Student: The target is a phasin domain-containing protein from Hyphomicrobiales. Its sequence: MSKKLKIVQTPATEMPAEVTQFAQNSVDQAQAAFDKASDLAHSNMQYVDAVAGAFKARAADIQLKAMEIAQTNMNSAFTYMRMAFAVKDPSEFLTLNQEFTRDQLAAYSRQASELTELSLRLAQETVKPAQESMLKSFGDLGKALAA

The starting minibinder, 70 residues long: MKERVEEYARKNPGKYGDRLLEFYDYFEKAEDYFLNGRNFELKRVLREIAREFPDLPFAPDFANALLANL

A model of the two together, with the target as the first chain:
């Protein structure tokens, strides 16, 4: 049976005890849900930090490899220019250019493979912490709902 | 190595020989900057090589290849 509250526009202090207790329980439940959502947000921030840490470590590896590649390529260019200055015979110059081209293609293939491997490792290491954060958040939410 | 470039310039007097010697001075500066990790100065001198030596086509090609790695 629905009760129609005929409250003359009077202060809330005249409300029945049952209504006051229901309102307080509703506020307590809303507060508990908010507190749990806040805890989940803080826990997700911790897992976001772990994901960021793994990303920074692997990104640093990629950056260091890229710098190594750039240094190797520049060192090769200076080396071949000095060899070009030392060439006495035009046929040596042609041979030198052919060898340089072949060496650069081989180096490019190795460099591409190394960068690909590091990129795959970055992807593998950033996905795992995100999966763990998701599973923890769902577990914590399930516990809160069961309470 | 500078001695070989100087010898070539003496045996081939004229614009090409003088220009090759001039480029070698820039090349030595670029290599020194590279070996000492002075990448800002290296970029600057490589841009100068690309601009100042169009008459030596290998020189702009060398400079631009290095700039692509910086």
């Amino acid at each position: 049976m629905s009760k129609k509250l005929k409250i003359v526009q009077t202060p809330a202090t005249e409300m029945p005890a049952e209504v006051t207790q229901f309102a307080q329980n509703s506020v307590d439940q809303a507060q508990a849900a908010f507190d749990k959502a806040s805890d989940l947000a803080h826990s997700n921030m911790q897992y976001v930090d772990a994901v960021a840490g793994a990303f920074k470590a692997r990104a640093a590896d990629i950056q260091l490899k890229a710098m190594e590649i750039a240094q190797t390529n520049m060192n090769s260019a200076f080396t071949y220019m000095r060899m070009a200055f030392a060439v006495k015979d035009p046929s040596e110059f042609l041979t030198l250019n052919q060898e340089f081209t072949r060496d650069q293609l081989a180096a490019y293939s190795r460099q591409a493979s190394e960068l690909t491997e590091l990129s795959l490792r970055l992807a593998q290491e950033t996905v795992k912490p995100a999966q763990e954060s998701m599973l923890k958040s769902f577990g914590d939410l399930g516990k809160a709902l069961a309470a | 190595m500078k001695e070989r470039v100087e010898e070539y310039a003496r045996k081939n007097p004229g614009k090409y020989g003088d220009r090759l010697l001039e480029f070698y001075d820039y090349f030595e500066k670029a290599e020194d900057y590279f070996l000492n990790g002075r990448n800002f100065e290296l970029k600057r001198v490589l841009r100068e090589i690309a601009r100042e030596f169009p008459d030596l086509p290998f020189a702009p090609d060398f400079a631009n290849a290095l700039l692509a790695n910086l």

Where does it sit?

Tutor: Along a largely hydrophobic helical stretch of the target, from about Q71 to A86. All structures and binding effects here, however believable, are computed rather than measured. Each step is compared with the baseline, the best design so far.

Student: Binder L42 grazes target M74 and F78, while binder L67 has no steady target contact. Is L42A/L67A likely to harm binding?

Tutor: Yes, it is predicted to, and no reliable pose emerges. Shrinking both leucines may hollow out the binder's core.

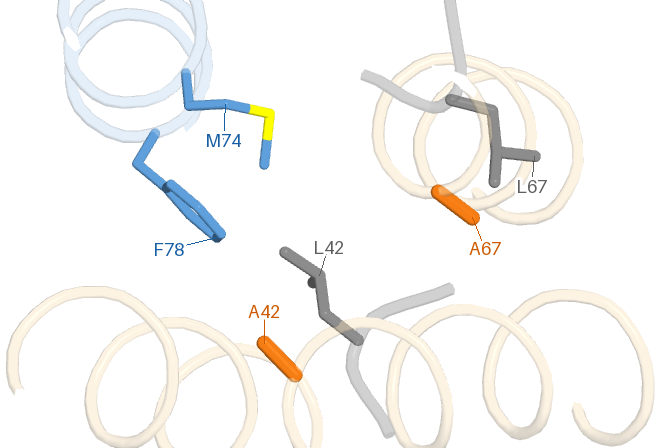
L42A/L67A near target M74 and F78, with old side chains gray, new ones orange and target residues blue. The close-ups each come from a single predicted structure, whose polar contacts are dashed; a bond that most other predictions lack is treated as absent in the text.

Student: Binder F23, in helix 2, rests against target M81 and F85. How would you categorise F23I?

Tutor: Strongly affinity-reducing in the prediction, with no trustworthy pose. Short, branched isoleucine may not reach as the ring does.

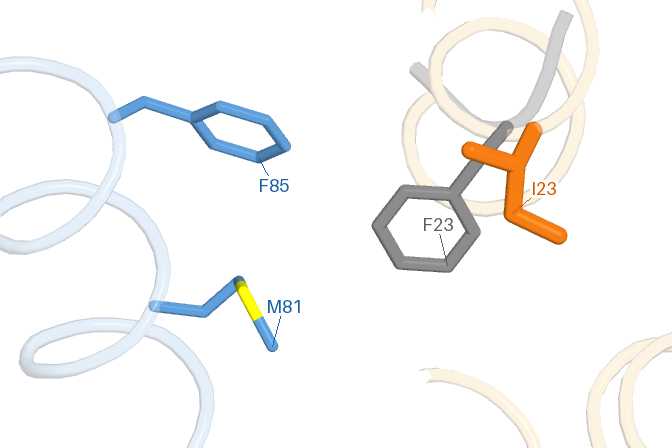
F23I overlaid on the earlier pose, with target M81 and F85.

Student: Binder A30 touches target F78. How does A30Q compare with the baseline?

Tutor: It probably underperforms by a wide margin, and its placement is uncertain. There seems to be no room for a long polar side chain against that ring.

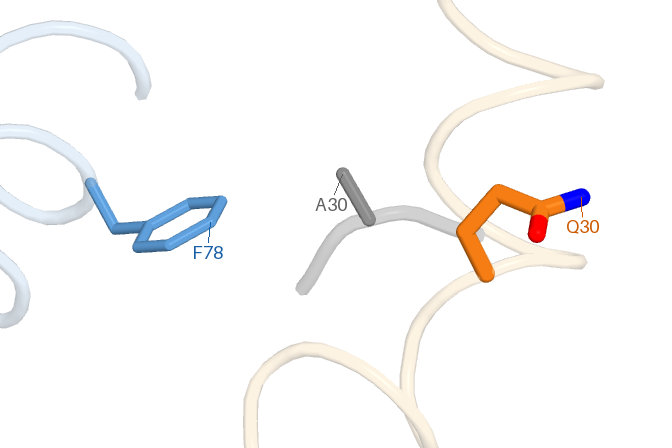
A30Q overlaid on the earlier pose, with target F78.

Student: Binder Y8, in helix 1, makes no steady target contact. Is Y8F a help, a hindrance or neither?

Tutor: A predicted help, so it joins the baseline. F8 makes no steady contact either, leaving the benefit of dropping the hydroxyl unexplained.

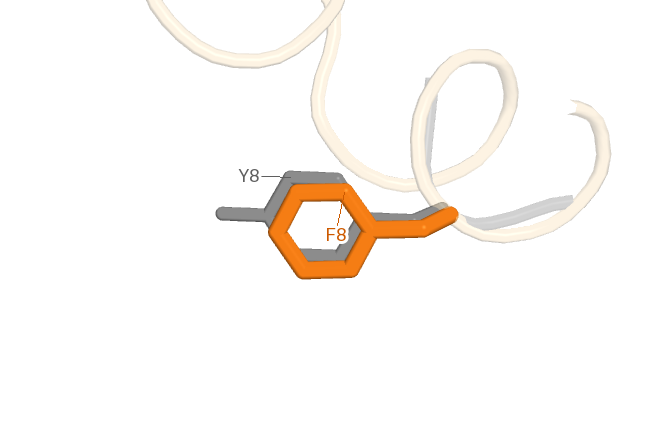
Y8F with the old binder overlaid on the new pose, and no target residue close enough to draw.

Student: In helix 4, binder L66 meets target M74, A77 and F78. Binder N69 touches target A70 and M74 and hydrogen-bonds to N73. Suppose L66W/N69L were introduced?

Tutor: Binding would probably weaken greatly, and no convincing pose remains. Tryptophan may crowd a snug site, and leucine's side chain cannot hydrogen-bond; either could be responsible.

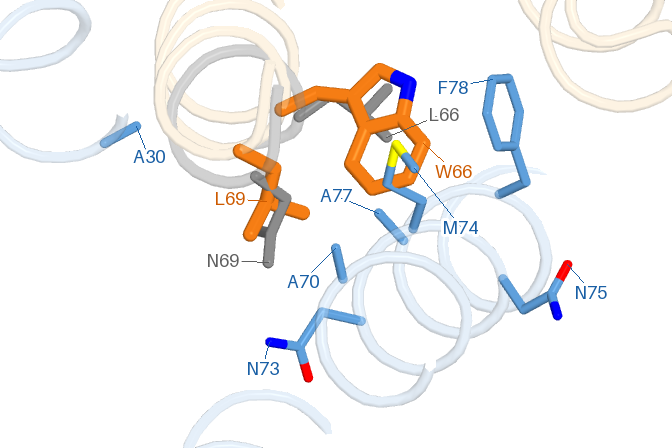
L66W/N69L overlaid on the earlier pose, with target residues including N73, M74, A77 and F78.

Student: Binder R19 has no steady target contact, and F23 lies on target M81 and F85. Is R19Y/F23M likely to be harmful?

Tutor: No, likely neutral, so the baseline stays. Y19 has no steady contact, while M23 keeps both partners, perhaps because flexible methionine fits where isoleucine cannot. Binder F8 gains target K88, D89 and F93, but binder F34 loses target Q71 and N75.

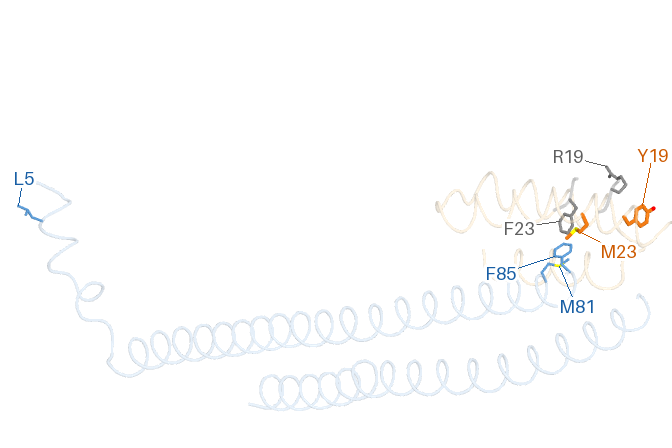
R19Y/F23M with target L5, M81 and F85.

Student: Binder L42 just brushes target F78, and binder A68 has no steady contact. Which category fits L42F/A68V?

Tutor: Affinity-reducing, as modelled, without a dependable pose. Both side chains grow, which might upset the binder's own packing.

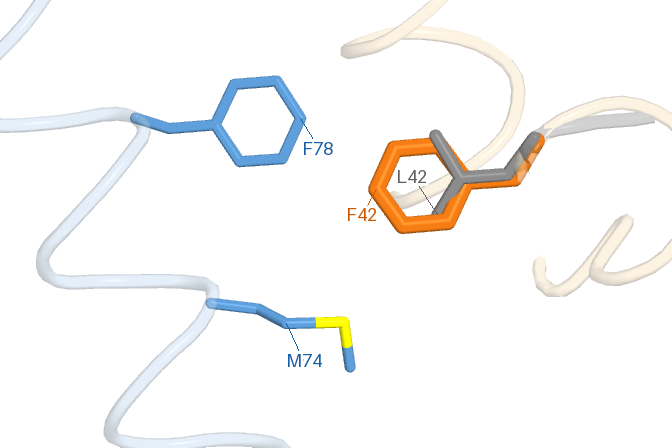
L42F overlaid on the earlier pose, with target M74 and F78.

Student: Binder E31 lies against target F78 and forms a salt bridge with target R82. How do you rate E31R?

Tutor: It probably falls far below the baseline, and no pose is assured. Reversing the charge presumably turns attraction to R82 into repulsion.

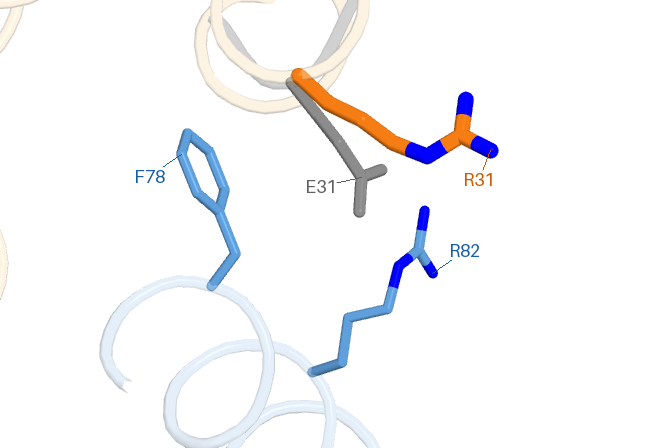
E31R overlaid on the earlier pose, with target F78 and R82.

Student: Binder N69 hydrogen-bonds to target N73 and touches A70 and M74, and binder L70 also touches M74. Your verdict on N69W/L70R?

Tutor: A predicted hindrance. W69 lies against target N73 and M74 without the hydrogen bond, and R70 still meets M74. The pose shifts, and binder L66 loses target A77. The lost bond, added bulk or new charge could each contribute.

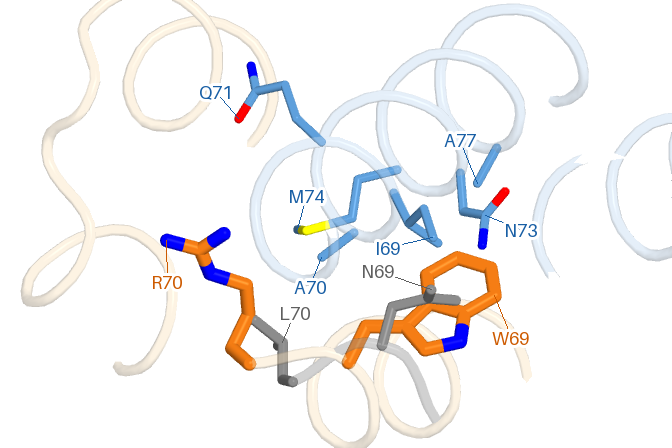
N69W/L70R with target residues including A70, N73, M74 and A77.

Student: Binder E52, in helix 3, has no steady target contact. What would happen with E52P?

Tutor: Binding would probably weaken, and the pose becomes doubtful. Proline lacks the backbone hydrogen a helix uses, so it may distort the fold.

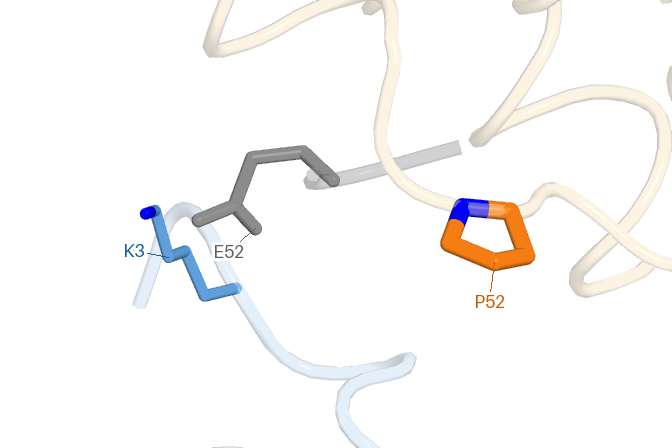
E52P overlaid on the earlier pose, with target K3.

Student: Binder R4 touches target A86 and hydrogen-bonds to its backbone, while binder Y24 rests on target F85. Is R4L/Y24F likely to hurt?

Tutor: Yes, likely harmful, with no firm placement. Both changes remove polar groups, including the one bonding to A86, but their effects cannot be separated.

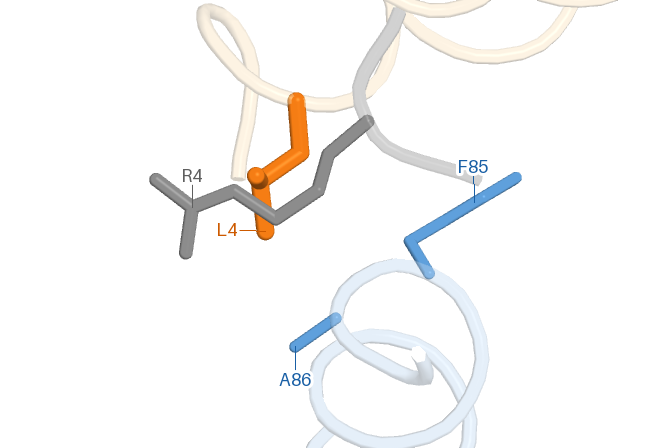
R4L with target F85 and A86.

Student: Binder A65 has no steady target contact, and N69 meets target A70, N73 and M74. How would you classify A65H/N69Q?

Tutor: Affinity-enhancing in the prediction, and both changes carry forward. Q69 keeps the hydrogen bond to target N73 and nestles against N73 and M74. H65 lightly brushes target N73, A77, F100, Q104 and Y108. Longer side chains may extend the interface while preserving the polar link, though neither earns sole credit.

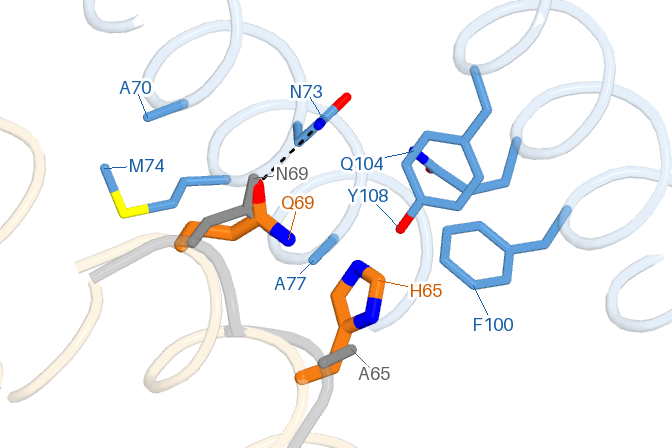
A65H/N69Q with target residues including N73, M74, F100, Q104 and Y108.

Student: Binder L20 skims target F85, and binder L42 skims target M74 and F78. How does L20T/L42P measure up?

Tutor: It is expected to trail the baseline badly, with no credible pose. Proline may break helix 3, and threonine offers less hydrophobic surface.

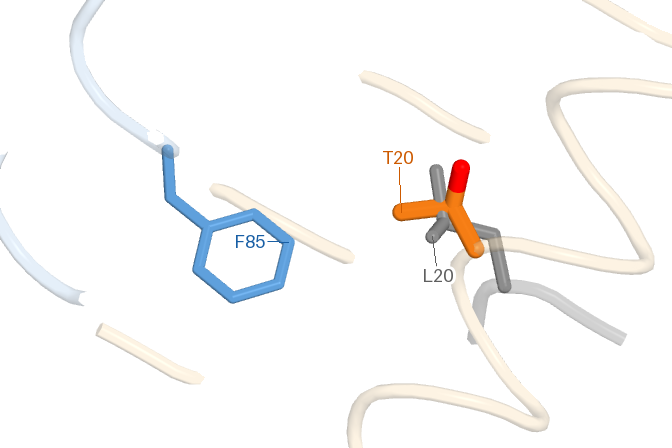
L20T with target F85.

Student: Binder L20 has only that faint contact with target F85, and binder F58, in a loop, touches target M81. Does L20W/F58M help or hinder?

Tutor: It is predicted to help, and becomes the baseline. W20 presses against target F85 and F93, while M58 keeps M81 and adds A84. Binder F8 also gains target V87, K88 and D89. Together, a broad ring and a pliable chain plausibly cover this hydrophobic patch better.

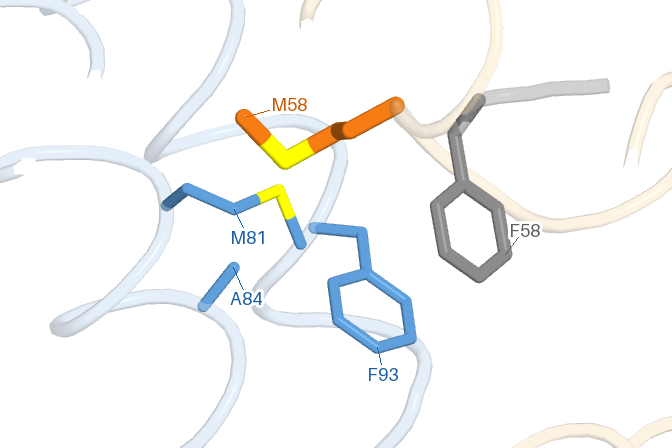
F58M with target M81, A84 and F93.

Student: Binder R4 now simply rests on target A86. Suppose we introduce R4Y?

Tutor: Probably little change in binding, so R4 stays. Y4 touches A86 and hydrogen-bonds to its backbone, yet that bond brings no clear gain.

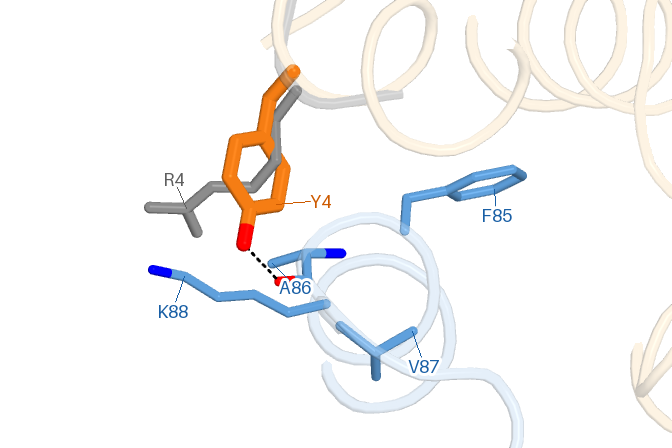
R4Y with target F85, A86, V87 and K88.

Student: Binder Y24 touches target F85, and binder L70 touches target M74. Is Y24W/L70M likely to be detrimental?

Tutor: Yes, by the predictions. W24 keeps F85 and adds target R82, and M70 keeps M74. Binder F8 gains target F85 but loses V87 and K88, while binder M1 loses target A86. The larger ring may nudge helix 1, though L70M could also matter.

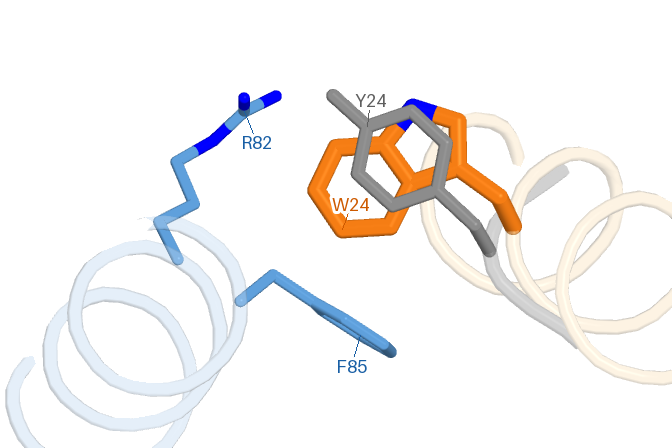
Y24W with target R82 and F85, the old binder overlaid on the new pose.

Student: Binder F34 covers target Q71, M74, N75 and F78, and binder P57 touches target F93. Where does F34Y/P57D fall?

Tutor: Affinity-neutral, as computed, so it is not kept. Y34 adds a hydrogen bond to target N75 but loses Q71, and D57 still touches F93. The gain and loss may cancel.

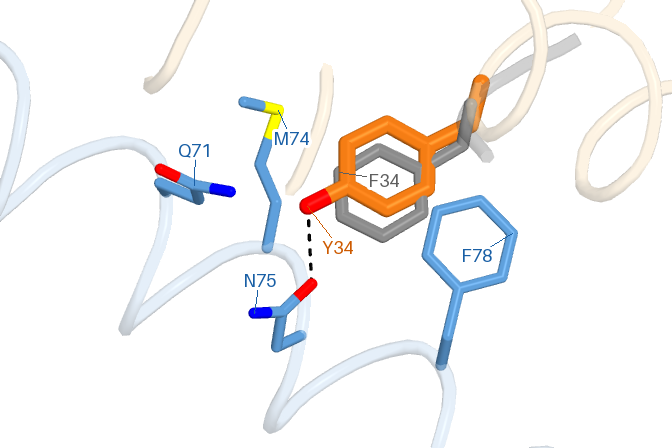
F34Y with target Q71, M74, N75 and F78.

Student: Which design comes out best overall?

Tutor: The one carrying Y8F/L20W/F58M/A65H/N69Q, predicted to bind far better than the start, with a confidently modelled interface: MKERVEEFARKNPGKYGDRWLEFYDYFEKAEDYFLNGRNFELKRVLREIAREFPDLPMAPDFANHLLAQL

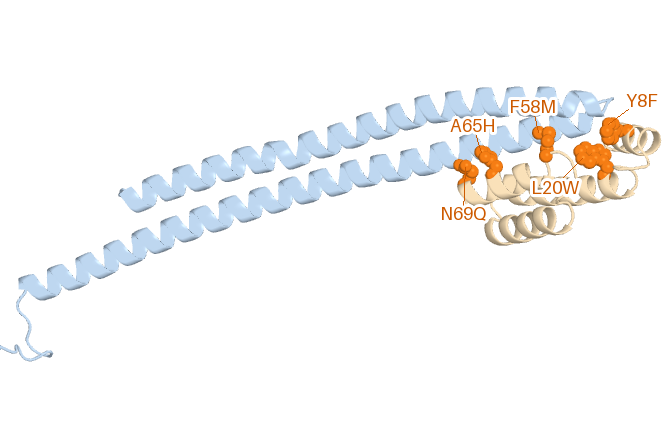
The final complex, target pale blue and binder pale orange, with side chains that differ from the start as orange spheres.

Student: What does this target want from a binder?

Tutor: The predictions favor broad hydrophobic cover of target M74, F78, M81 and F85. Binder F23, F27, F34, F62 and L66 supply much of it, although F27 and F62 are never varied here. Position 30 suits a small side chain, and 23 a ring or possibly methionine. Toward target A84 and F93, they favor phenylalanine at binder position 8 and the pairing of W20 with M58.

For polar contacts, they favor an acid at binder position 31 facing target R82, and an amide at 69 bonding to target N73, with glutamine preferred when paired with H65.

They disfavor reversing that acid's charge, isoleucine at 23, bulk at 30 and proline in helix 3. Enlarging L66 or replacing L42 or Y24 also looks risky, though those changes only appear in pairs. An extra hydrogen bond is no guarantee of better predicted binding.